Our target is a bacterial protein of the RidA family. The site we care about is a patch of helix surface with loops alongside it, where acidic and polar side chains lie among a few greasy ones.

Here is the target sequence: MSKQQIIAKNGPKPGGAYSPGLRVGDFIFVSGQTPTDPATGKIVGETIEEQTTQTIENLKAILEAGGATLADVVKVSAHLTDLSLFQRYNQVYATYFPDPKPTRTTVGSQLLGFMVEIDAIAYVGKE

And here is the starting design, a 73-residue minibinder: SEAASEEAYLPSFMRFLELLLSGKKENYRVSEAEARALSDKYLRSHYRFLKFKAGADSPVVKVLRRELERRAQ

The predicted pose of the binder on its target:
């Protein structure tokens, strides 16, 4: 299968040696998103609620550029700098992902100047 | 109490998120009493974030700015 790069026109741009999104067959892989304003490249939000919101909006923008939605997500990996923030992060997260919820792992991690980073895999196969 | 500031912030933010996701973020409002209940930290964070998401001229941002200015006197 060939790899098809996905870059959102008005969404997050590549910040390094990675693709924002890749489509491979019926799957879309979305690189770890951060709470970054896509227009300025600056971190947005000072609370976990604000940062989770912007991070998931950035995931959503890449998925939409690939012809998918958050409803197509089957796997989420989430990284928090502080796991005591899990319940607050999760309240925002739960608002974005409709049933059936994607599978998910959430872990504590060191991150580069923000509190949350989220990647996702979507399935866009025909039914 | 001041634990109430964190507890006041979350419901207000979740109302904003609900409106954002329904395409109606311009309808989001915070009363002056709600703004006064926020700690300096949450008031500043909420103000800056809503300025970004709702715009500097939005009614909610004006309420938050007024409370910030009141505290600075």
């Amino acid at each position: 299968m060939s790899k098809q790069q996905i870059i959102a026109k008005n969404g997050p741009k590549p910040g390094g040696a990675y693709s924002p999104g890749l489509r491979v067959g019926d799957f879309i892989f979305v690189s770890g998103q951060t709470p970054t304003d896509p227009a300025t490249g600056k971190i947005v939000g000072e609370t976990i609620e604000e940062q989770t919101t912007q991070t998931i909006e950035n995931l959503k923008a890449i998925l939409e550029a690939g012809g998918a939605t958050l409803a197509d997500v089957v796997k989420v990996s989430a990284h928090l700098t502080d796991l005591s923030l899990f319940q607050r992060y999760n309240q925002v997260y739960a608002t974005y992902f409709p049933d059936p919820k994607p599978t998910r792992t959430t872990v504590g991690s060191q991150l580069l100047g923000f509190m949350v980073e989220i990647d996702a895999i979507a399935y866009v196969g025909k039914e | 109490s001041e634990a109430a500031s964190e507890e006041a912030y979350l419901p207000s933010f979740m109302r904003f998120l609900e409106l954002l996701l329904s395409g109606k973020k311009e309808n989001y409002r915070v009363s002056e009493a709600e703004a006064r209940a926020l700690s300096d930290k949450y008031l500043r964070s909420h103000y800056r974030f809503l300025k970004f998401k709702a715009g500097a001229d939005s009614p909610v941002v004006k309420v938050l700015r007024r409370e910030l200015e009141r505290r600075a006197q």

The binder presents two helices. Its first runs over the target's Glu49, Glu50, Gln91, Val92, Thr95 and Tyr96, while its third reaches Gln54 and the loop residues Asp37, Val44, Glu46 and Thr47. Every structure and binding outcome here is a prediction from a modeled interface, and nothing is measured. All edits are to the binder, and each variant is compared with the baseline, the best design up to that point.

We begin with the Phe13Leu variant, a drop: it is predicted to bind far worse. Phe13, in the first helix, lies against the target's Glu49 and Glu50, and with leucine there the binder finds no reliable placement. Leucine is still hydrophobic, so greasiness alone seems insufficient. The broad, flat ring probably matters.

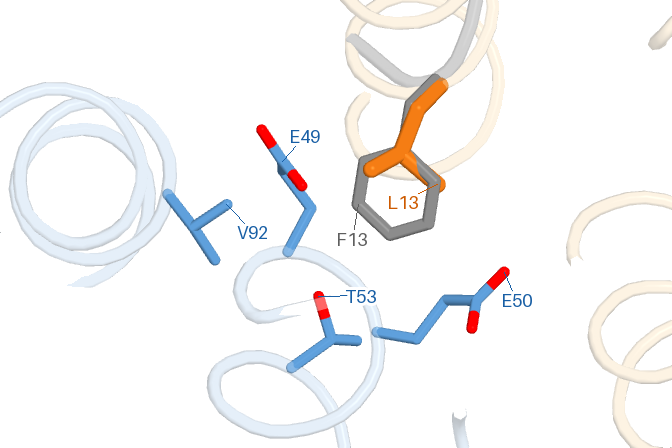
Phe13Leu, overlaid on the earlier pose near target Glu49, Glu50, Thr53 and Val92, with the old side chain gray, the new one orange and target residues blue. Each close-up shows one of several predicted models, with close polar atoms joined by dashes; some don't hold up in repeat predictions, and the text doesn't count them.

Next comes Phe52Gln, and the computed verdict is a large loss. In the third helix, Phe52 rests on the target's Asp37, Val44 and Gln54. Glutamine makes a hydrogen bond to Asp37 but gives up that packing, and the bond apparently cannot pay for the missing ring.

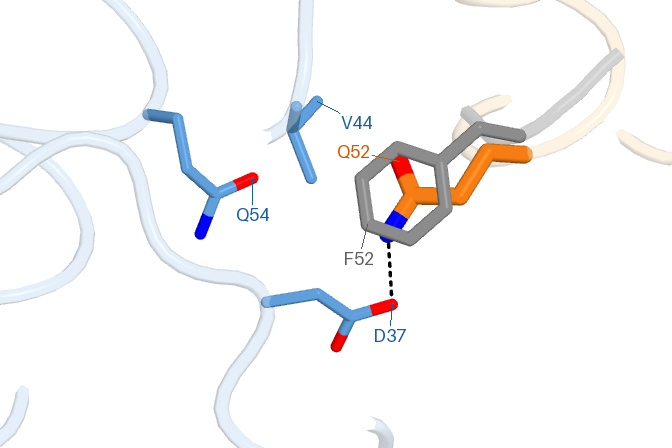
Phe52Gln beside target Asp37, Val44 and Gln54.

With Leu17Phe and Leu20Tyr in place, the binder is expected to bind much worse. Leu17 nestles against the target's Val92, Thr95 and Tyr96, while Leu20 only grazes Thr53, Glu57 and Tyr96. The variant has no dependable pose. Two added rings may crowd this stretch of the first helix, though we cannot assign the blame to either.

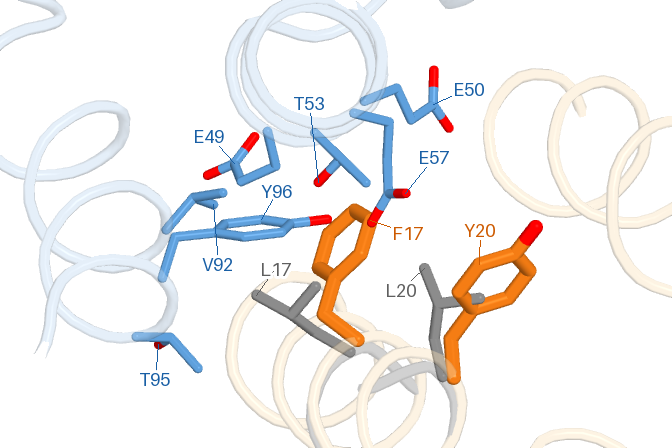
Leu17Phe and Leu20Tyr, overlaid on the earlier pose near target Thr53, Glu57, Val92, Thr95 and Tyr96.

The predicted affinity with Leu21Gln exceeds that of the baseline. Leu21, further along the same helix, lies on the target's Thr95 and Tyr96. Glutamine keeps both contacts and adds a hydrogen bond to Thr95, so its amide seems to suit these partly polar neighbors. The binder's Leu17 also picks up target Thr53, and its Leu20 settles on Glu57. We carry Gln21 forward.

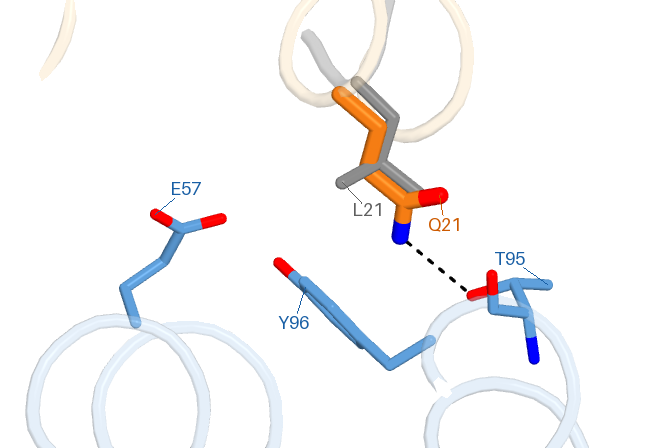
Leu21Gln beside target Glu57, Thr95 and Tyr96.

On this prediction, Tyr9His would make binding weaker. Tyr9, early in the first helix, leans on the target's Thr47 and hydrogen bonds to both Thr47 and Glu50. Histidine holds no lasting contact. It can form hydrogen bonds too, but it is probably too short to reach where the tyrosine hydroxyl does.

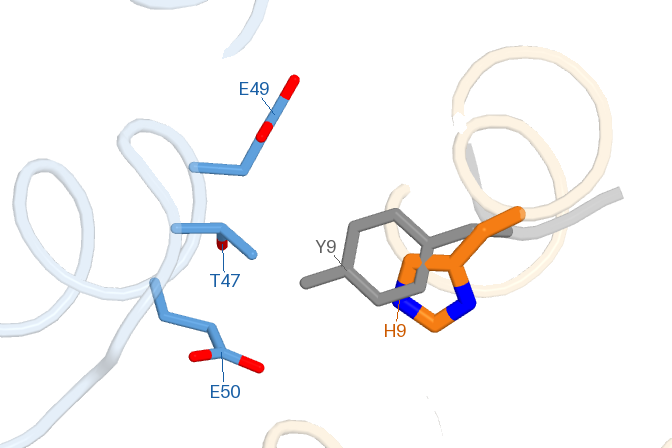
Tyr9His beside target Thr47, Glu49 and Glu50.

The Ser45Thr variant is modeled as binding far worse, so we drop it. Ser45, in the third helix, sits against the target's Glu46. Threonine instead touches and hydrogen bonds to Thr47, and the whole binder shifts. Its first helix gains some packing, but its Tyr9 loses Thr47 and Glu50. One extra methyl group seems enough to upset a tight fit.

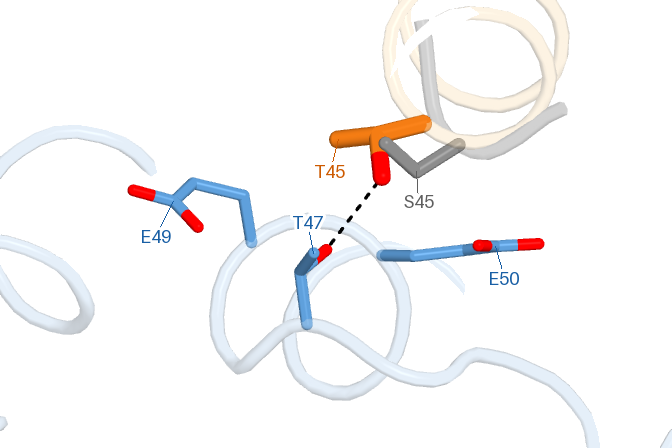
Ser45Thr near target Thr47, Glu49 and Glu50, with the old binder overlaid on the new pose.

Now take Leu20Ala with Arg48Glu. The predicted verdict is a heavy loss. Leu20 gives up the target's Glu57, and Arg48, in the third helix, gives up its salt bridge to Glu46. Neither replacement keeps a contact, and the binder's Leu17 comes away from Thr95 and Tyr96. An acid facing Glu46 should be repelled, but the edits arrive together and their costs cannot be separated.

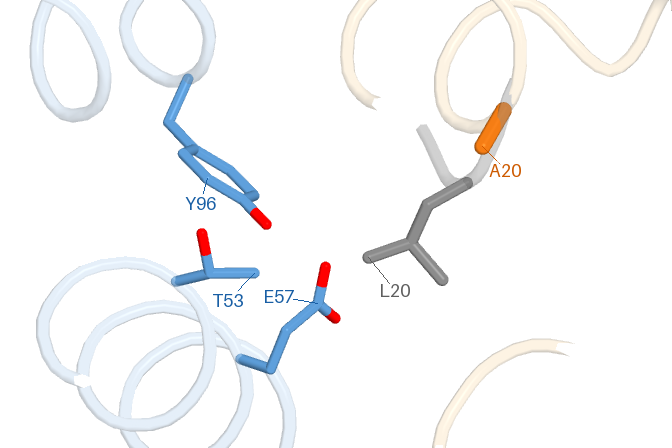
Leu20Ala beside target Thr53, Glu57 and Tyr96.

With Arg48Leu alone, the binder is again expected to bind much worse. Leucine only brushes the target's Glu46, so the salt bridge is gone. The binder's Ser45 trades its packing on Glu46 for a hydrogen bond to Glu50, and its Leu10 leaves Glu49. Since even a neutral replacement is costly, the long, positively charged arginine looks valuable in itself.

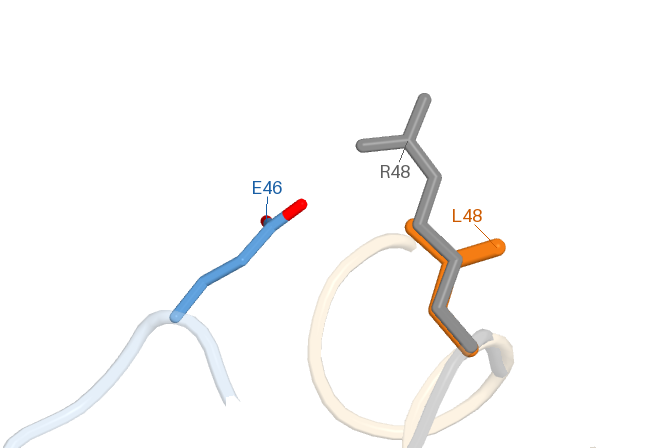
Arg48Leu beside target Glu46.

The computed affinity with Phe13His and Phe49His trails the baseline by a wide margin. These rings come from different helices and meet at the target's Glu50, with Phe13 also on Glu49, and Phe49 on Gly45 and Thr53. With two histidines, no convincing pose emerges. Smaller, more polar rings probably cover this surface poorly, although Phe49 is never tested alone.

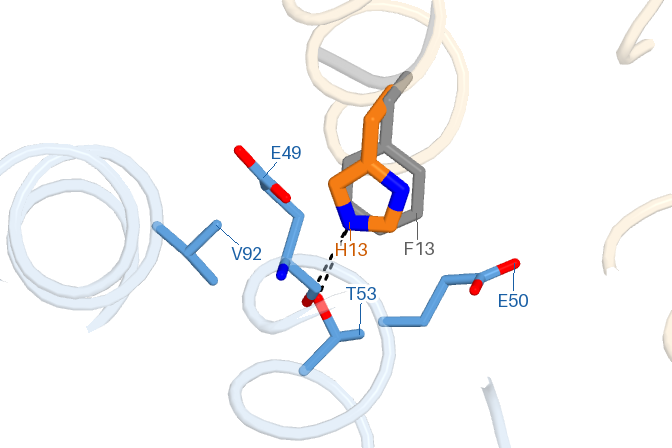
Phe13His beside target Glu49, Glu50, Thr53 and Val92.

By the model's account, Tyr42Asp would make binding far weaker. Tyr42, in the third helix, packs against the target's Thr47, which aspartate scarcely reaches. The binder's Tyr9 also loses its hydrogen bond to that threonine, and small gains elsewhere do not compensate. We have removed a ring and put negative charge near an acidic patch, and either could hurt.

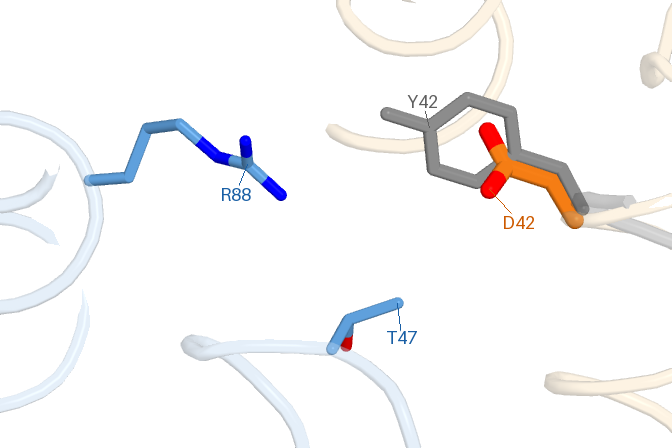
Tyr42Asp beside target Thr47 and Arg88.

The variant with Phe13Arg and Ser45Pro is predicted to bind far worse, and is dropped. It has no trustworthy pose in place of the old packing on the target's Glu49, Glu50 and Glu46. Arginine might look attractive beside glutamates, but it sacrifices the phenyl ring, and proline tends to disrupt a helix. Either could account for the result.

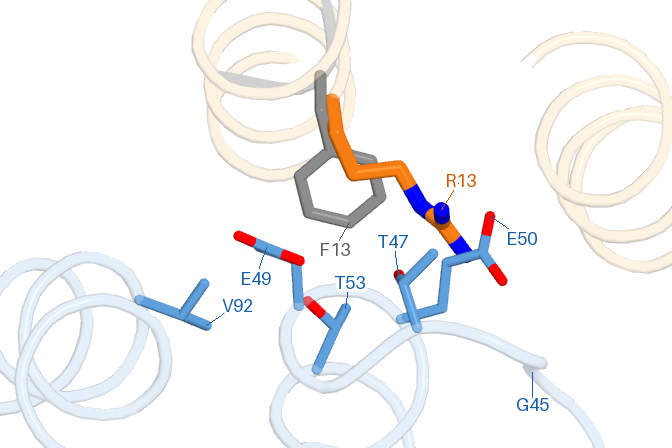
Phe13Arg, overlaid on the earlier pose near target Thr47, Glu49, Glu50, Thr53 and Val92.

For Leu20Tyr with Ser45Asn, the modeled verdict is a large loss. Tyrosine hardly meets the target's Glu57, where leucine packs, and the binder's Leu17 loses Thr53. Asparagine, meanwhile, stays against Glu46 and adds a hydrogen bond to it. The contacts do not really explain a loss this big, though both edits add bulk.

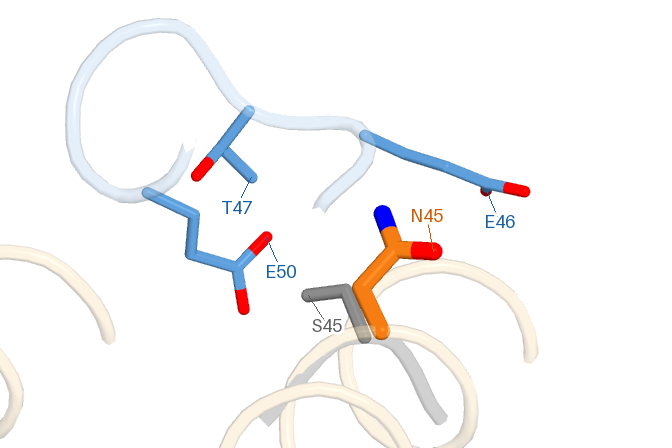
Ser45Asn beside target Glu46, Thr47 and Glu50.

With Glu6His and Leu10His in place, the binder is expected to bind much worse. In the baseline, these first-helix residues supply a salt bridge from Glu6 to the target's Arg88 and packing from Leu10 on Glu49. The variant cannot be placed with confidence. Losing the charge pair is a plausible cause, but so is a polar ring at position 10.

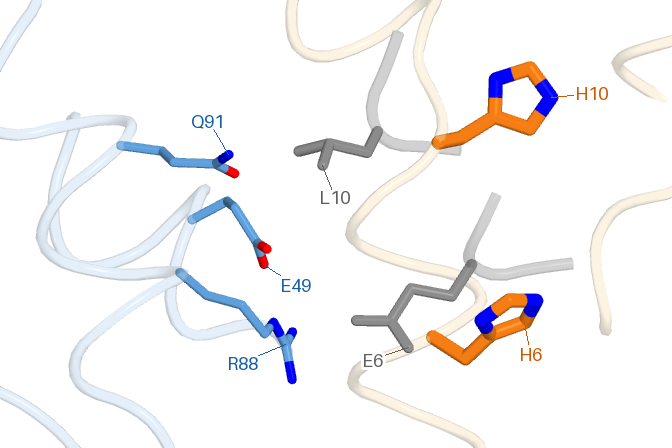
Glu6His and Leu10His beside target Glu49, Arg88 and Gln91.

The predicted affinity with Ser45His and Phe52Glu falls far below the baseline's. Again there is no settled pose. Histidine is a large replacement for a serine tucked against the target's Glu46, and glutamate removes the ring from Val44 and Gln54 while bringing an acid toward Asp37. Both look unfavorable, in unknown proportions.

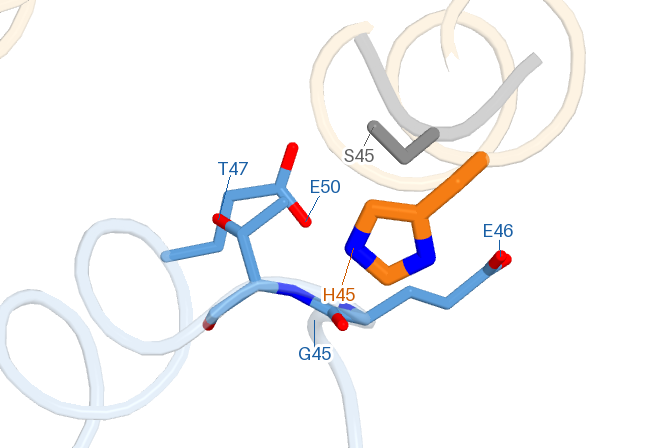
Ser45His, overlaid on the earlier pose near target Gly45, Glu46, Thr47 and Glu50.

On this prediction, Tyr9Asn with Phe13Asn would make binding much weaker. The two rings, a helical turn apart, together cover the target's Thr47, Glu49 and Glu50, and without them the binder has no reliable placement. Short amides probably offer neither the reach nor the surface, consistent with the single edits at both positions.

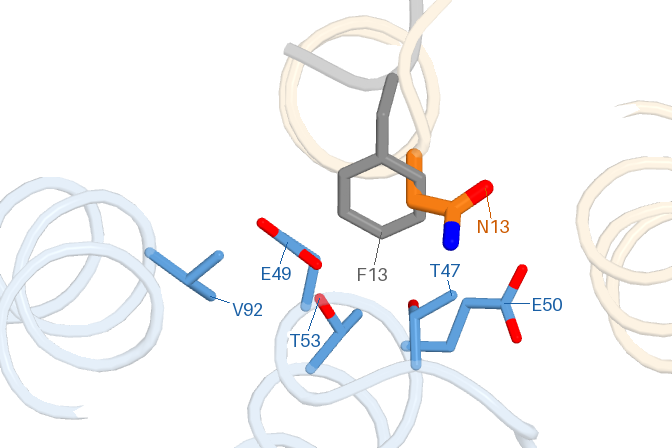
Phe13Asn, overlaid on the earlier pose near target Thr47, Glu49, Glu50, Thr53 and Val92.

The variant with Phe52Tyr and Val60Ala is predicted to bind better, so it is a keeper. Tyrosine preserves the packing on the target's Asp37, Val44 and Gln54 and adds hydrogen bonds to Asp37 and Gln54. Compare glutamine, which gained a bond but lost the ring. Elsewhere, the binder's Met14 gains Val92 and its Ser45 bonds to Glu50, while its Leu20 and Phe49 each lose a contact. Position 60, in the fourth helix, has no steady target contact either way. Tyrosine is thus the likelier cause, but it is not isolated, and both edits enter the baseline.

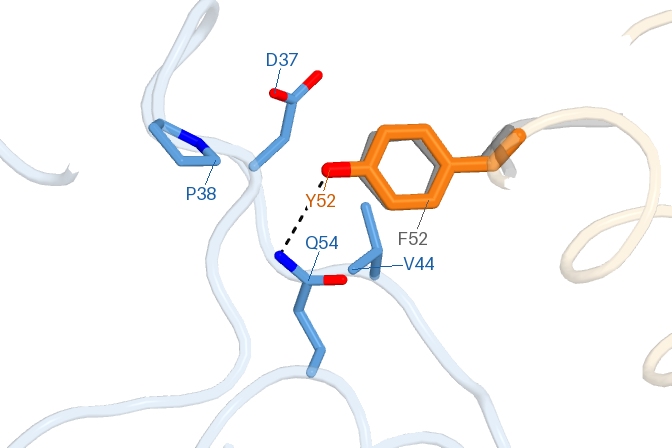
Phe52Tyr beside target Asp37, Pro38, Val44 and Gln54.

Then we have Leu10Ile with Phe13Tyr, and the computed verdict is a large loss. Position 10 moves from the target's Glu49 to Arg88, while Tyr13 keeps Glu49 but trades Glu50 for Val92. The binder's Arg44 gains a salt bridge to Glu46, yet its Tyr9 and Tyr52 lose their bonds to Glu50 and Gln54. The new hydroxyl may not fit here, though isoleucine could also be responsible.

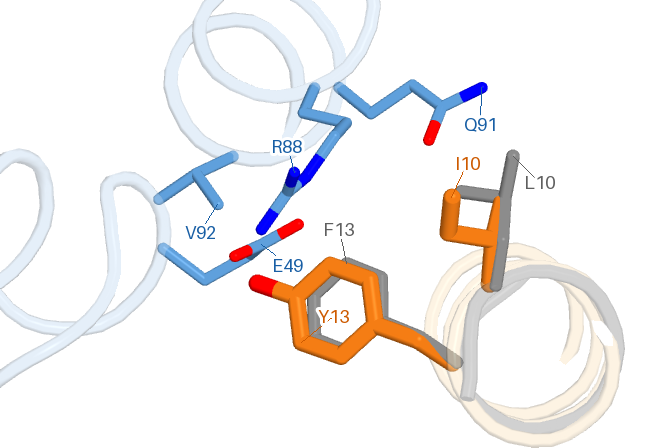
Leu10Ile and Phe13Tyr near target Glu49, Arg88, Gln91 and Val92, with the old binder overlaid on the new pose.

With Leu10Val and Ser12Met in place, the binder is expected to bind better. Where leucine packs on the target's Glu49, valine only skims Glu49, Arg88 and Gln91. Position 12, also in the first helix, stays without a steady target contact. The contacts do not explain this gain. Methionine might stabilize the helix, or valine might ease the fit, and we keep both.

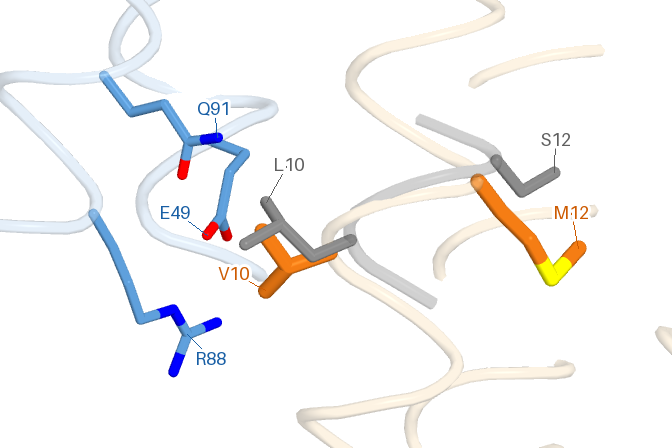
Leu10Val and Ser12Met with target Glu49, Arg88 and Gln91.

That variant is the best overall. It carries Leu10Val, Ser12Met, Leu21Gln, Phe52Tyr and Val60Ala, has a confidently modeled interface, and is predicted to bind far better than the starting design.

Its sequence is: SEAASEEAYVPMFMRFLELLQSGKKENYRVSEAEARALSDKYLRSHYRFLKYKAGADSPAVKVLRRELERRAQ

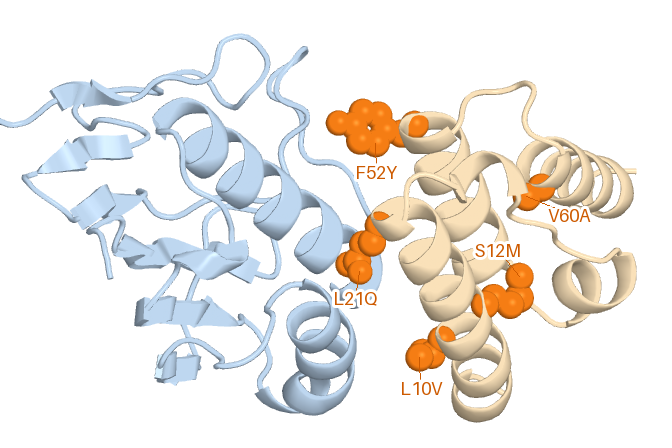
The whole final complex, with the target pale blue, the binder pale orange and side chains that differ from the start as orange spheres.

So what does this target want from a binder? The predictions favor aromatic rings across the patch formed by its Thr47, Glu49, Glu50 and Thr53. On the binder, that means Phe13 for packing, Tyr9 for reach and hydrogen bonds, and Tyr42, which rests on Thr47 and finally bonds to Arg88 as well. Phe49 belongs to this group, on weaker evidence.

Around that center, they favor a small serine at binder position 45 and an arginine at 48 to pair with target Glu46. The binder's Glu6, paired with Arg88, and Leu17, against Val92 and Tyr96, also look worth keeping, though neither is changed alone. At the edges, they favor polar groups that add hydrogen bonds while preserving packing: Gln21 against the target's Thr95, and Tyr52 against its Asp37 and Gln54.

The predictions argue against shrinking the interface rings, enlarging position 45, or putting acids near the target's own. Above all, they suggest that a new hydrogen bond is worth having here only when the existing fit survives.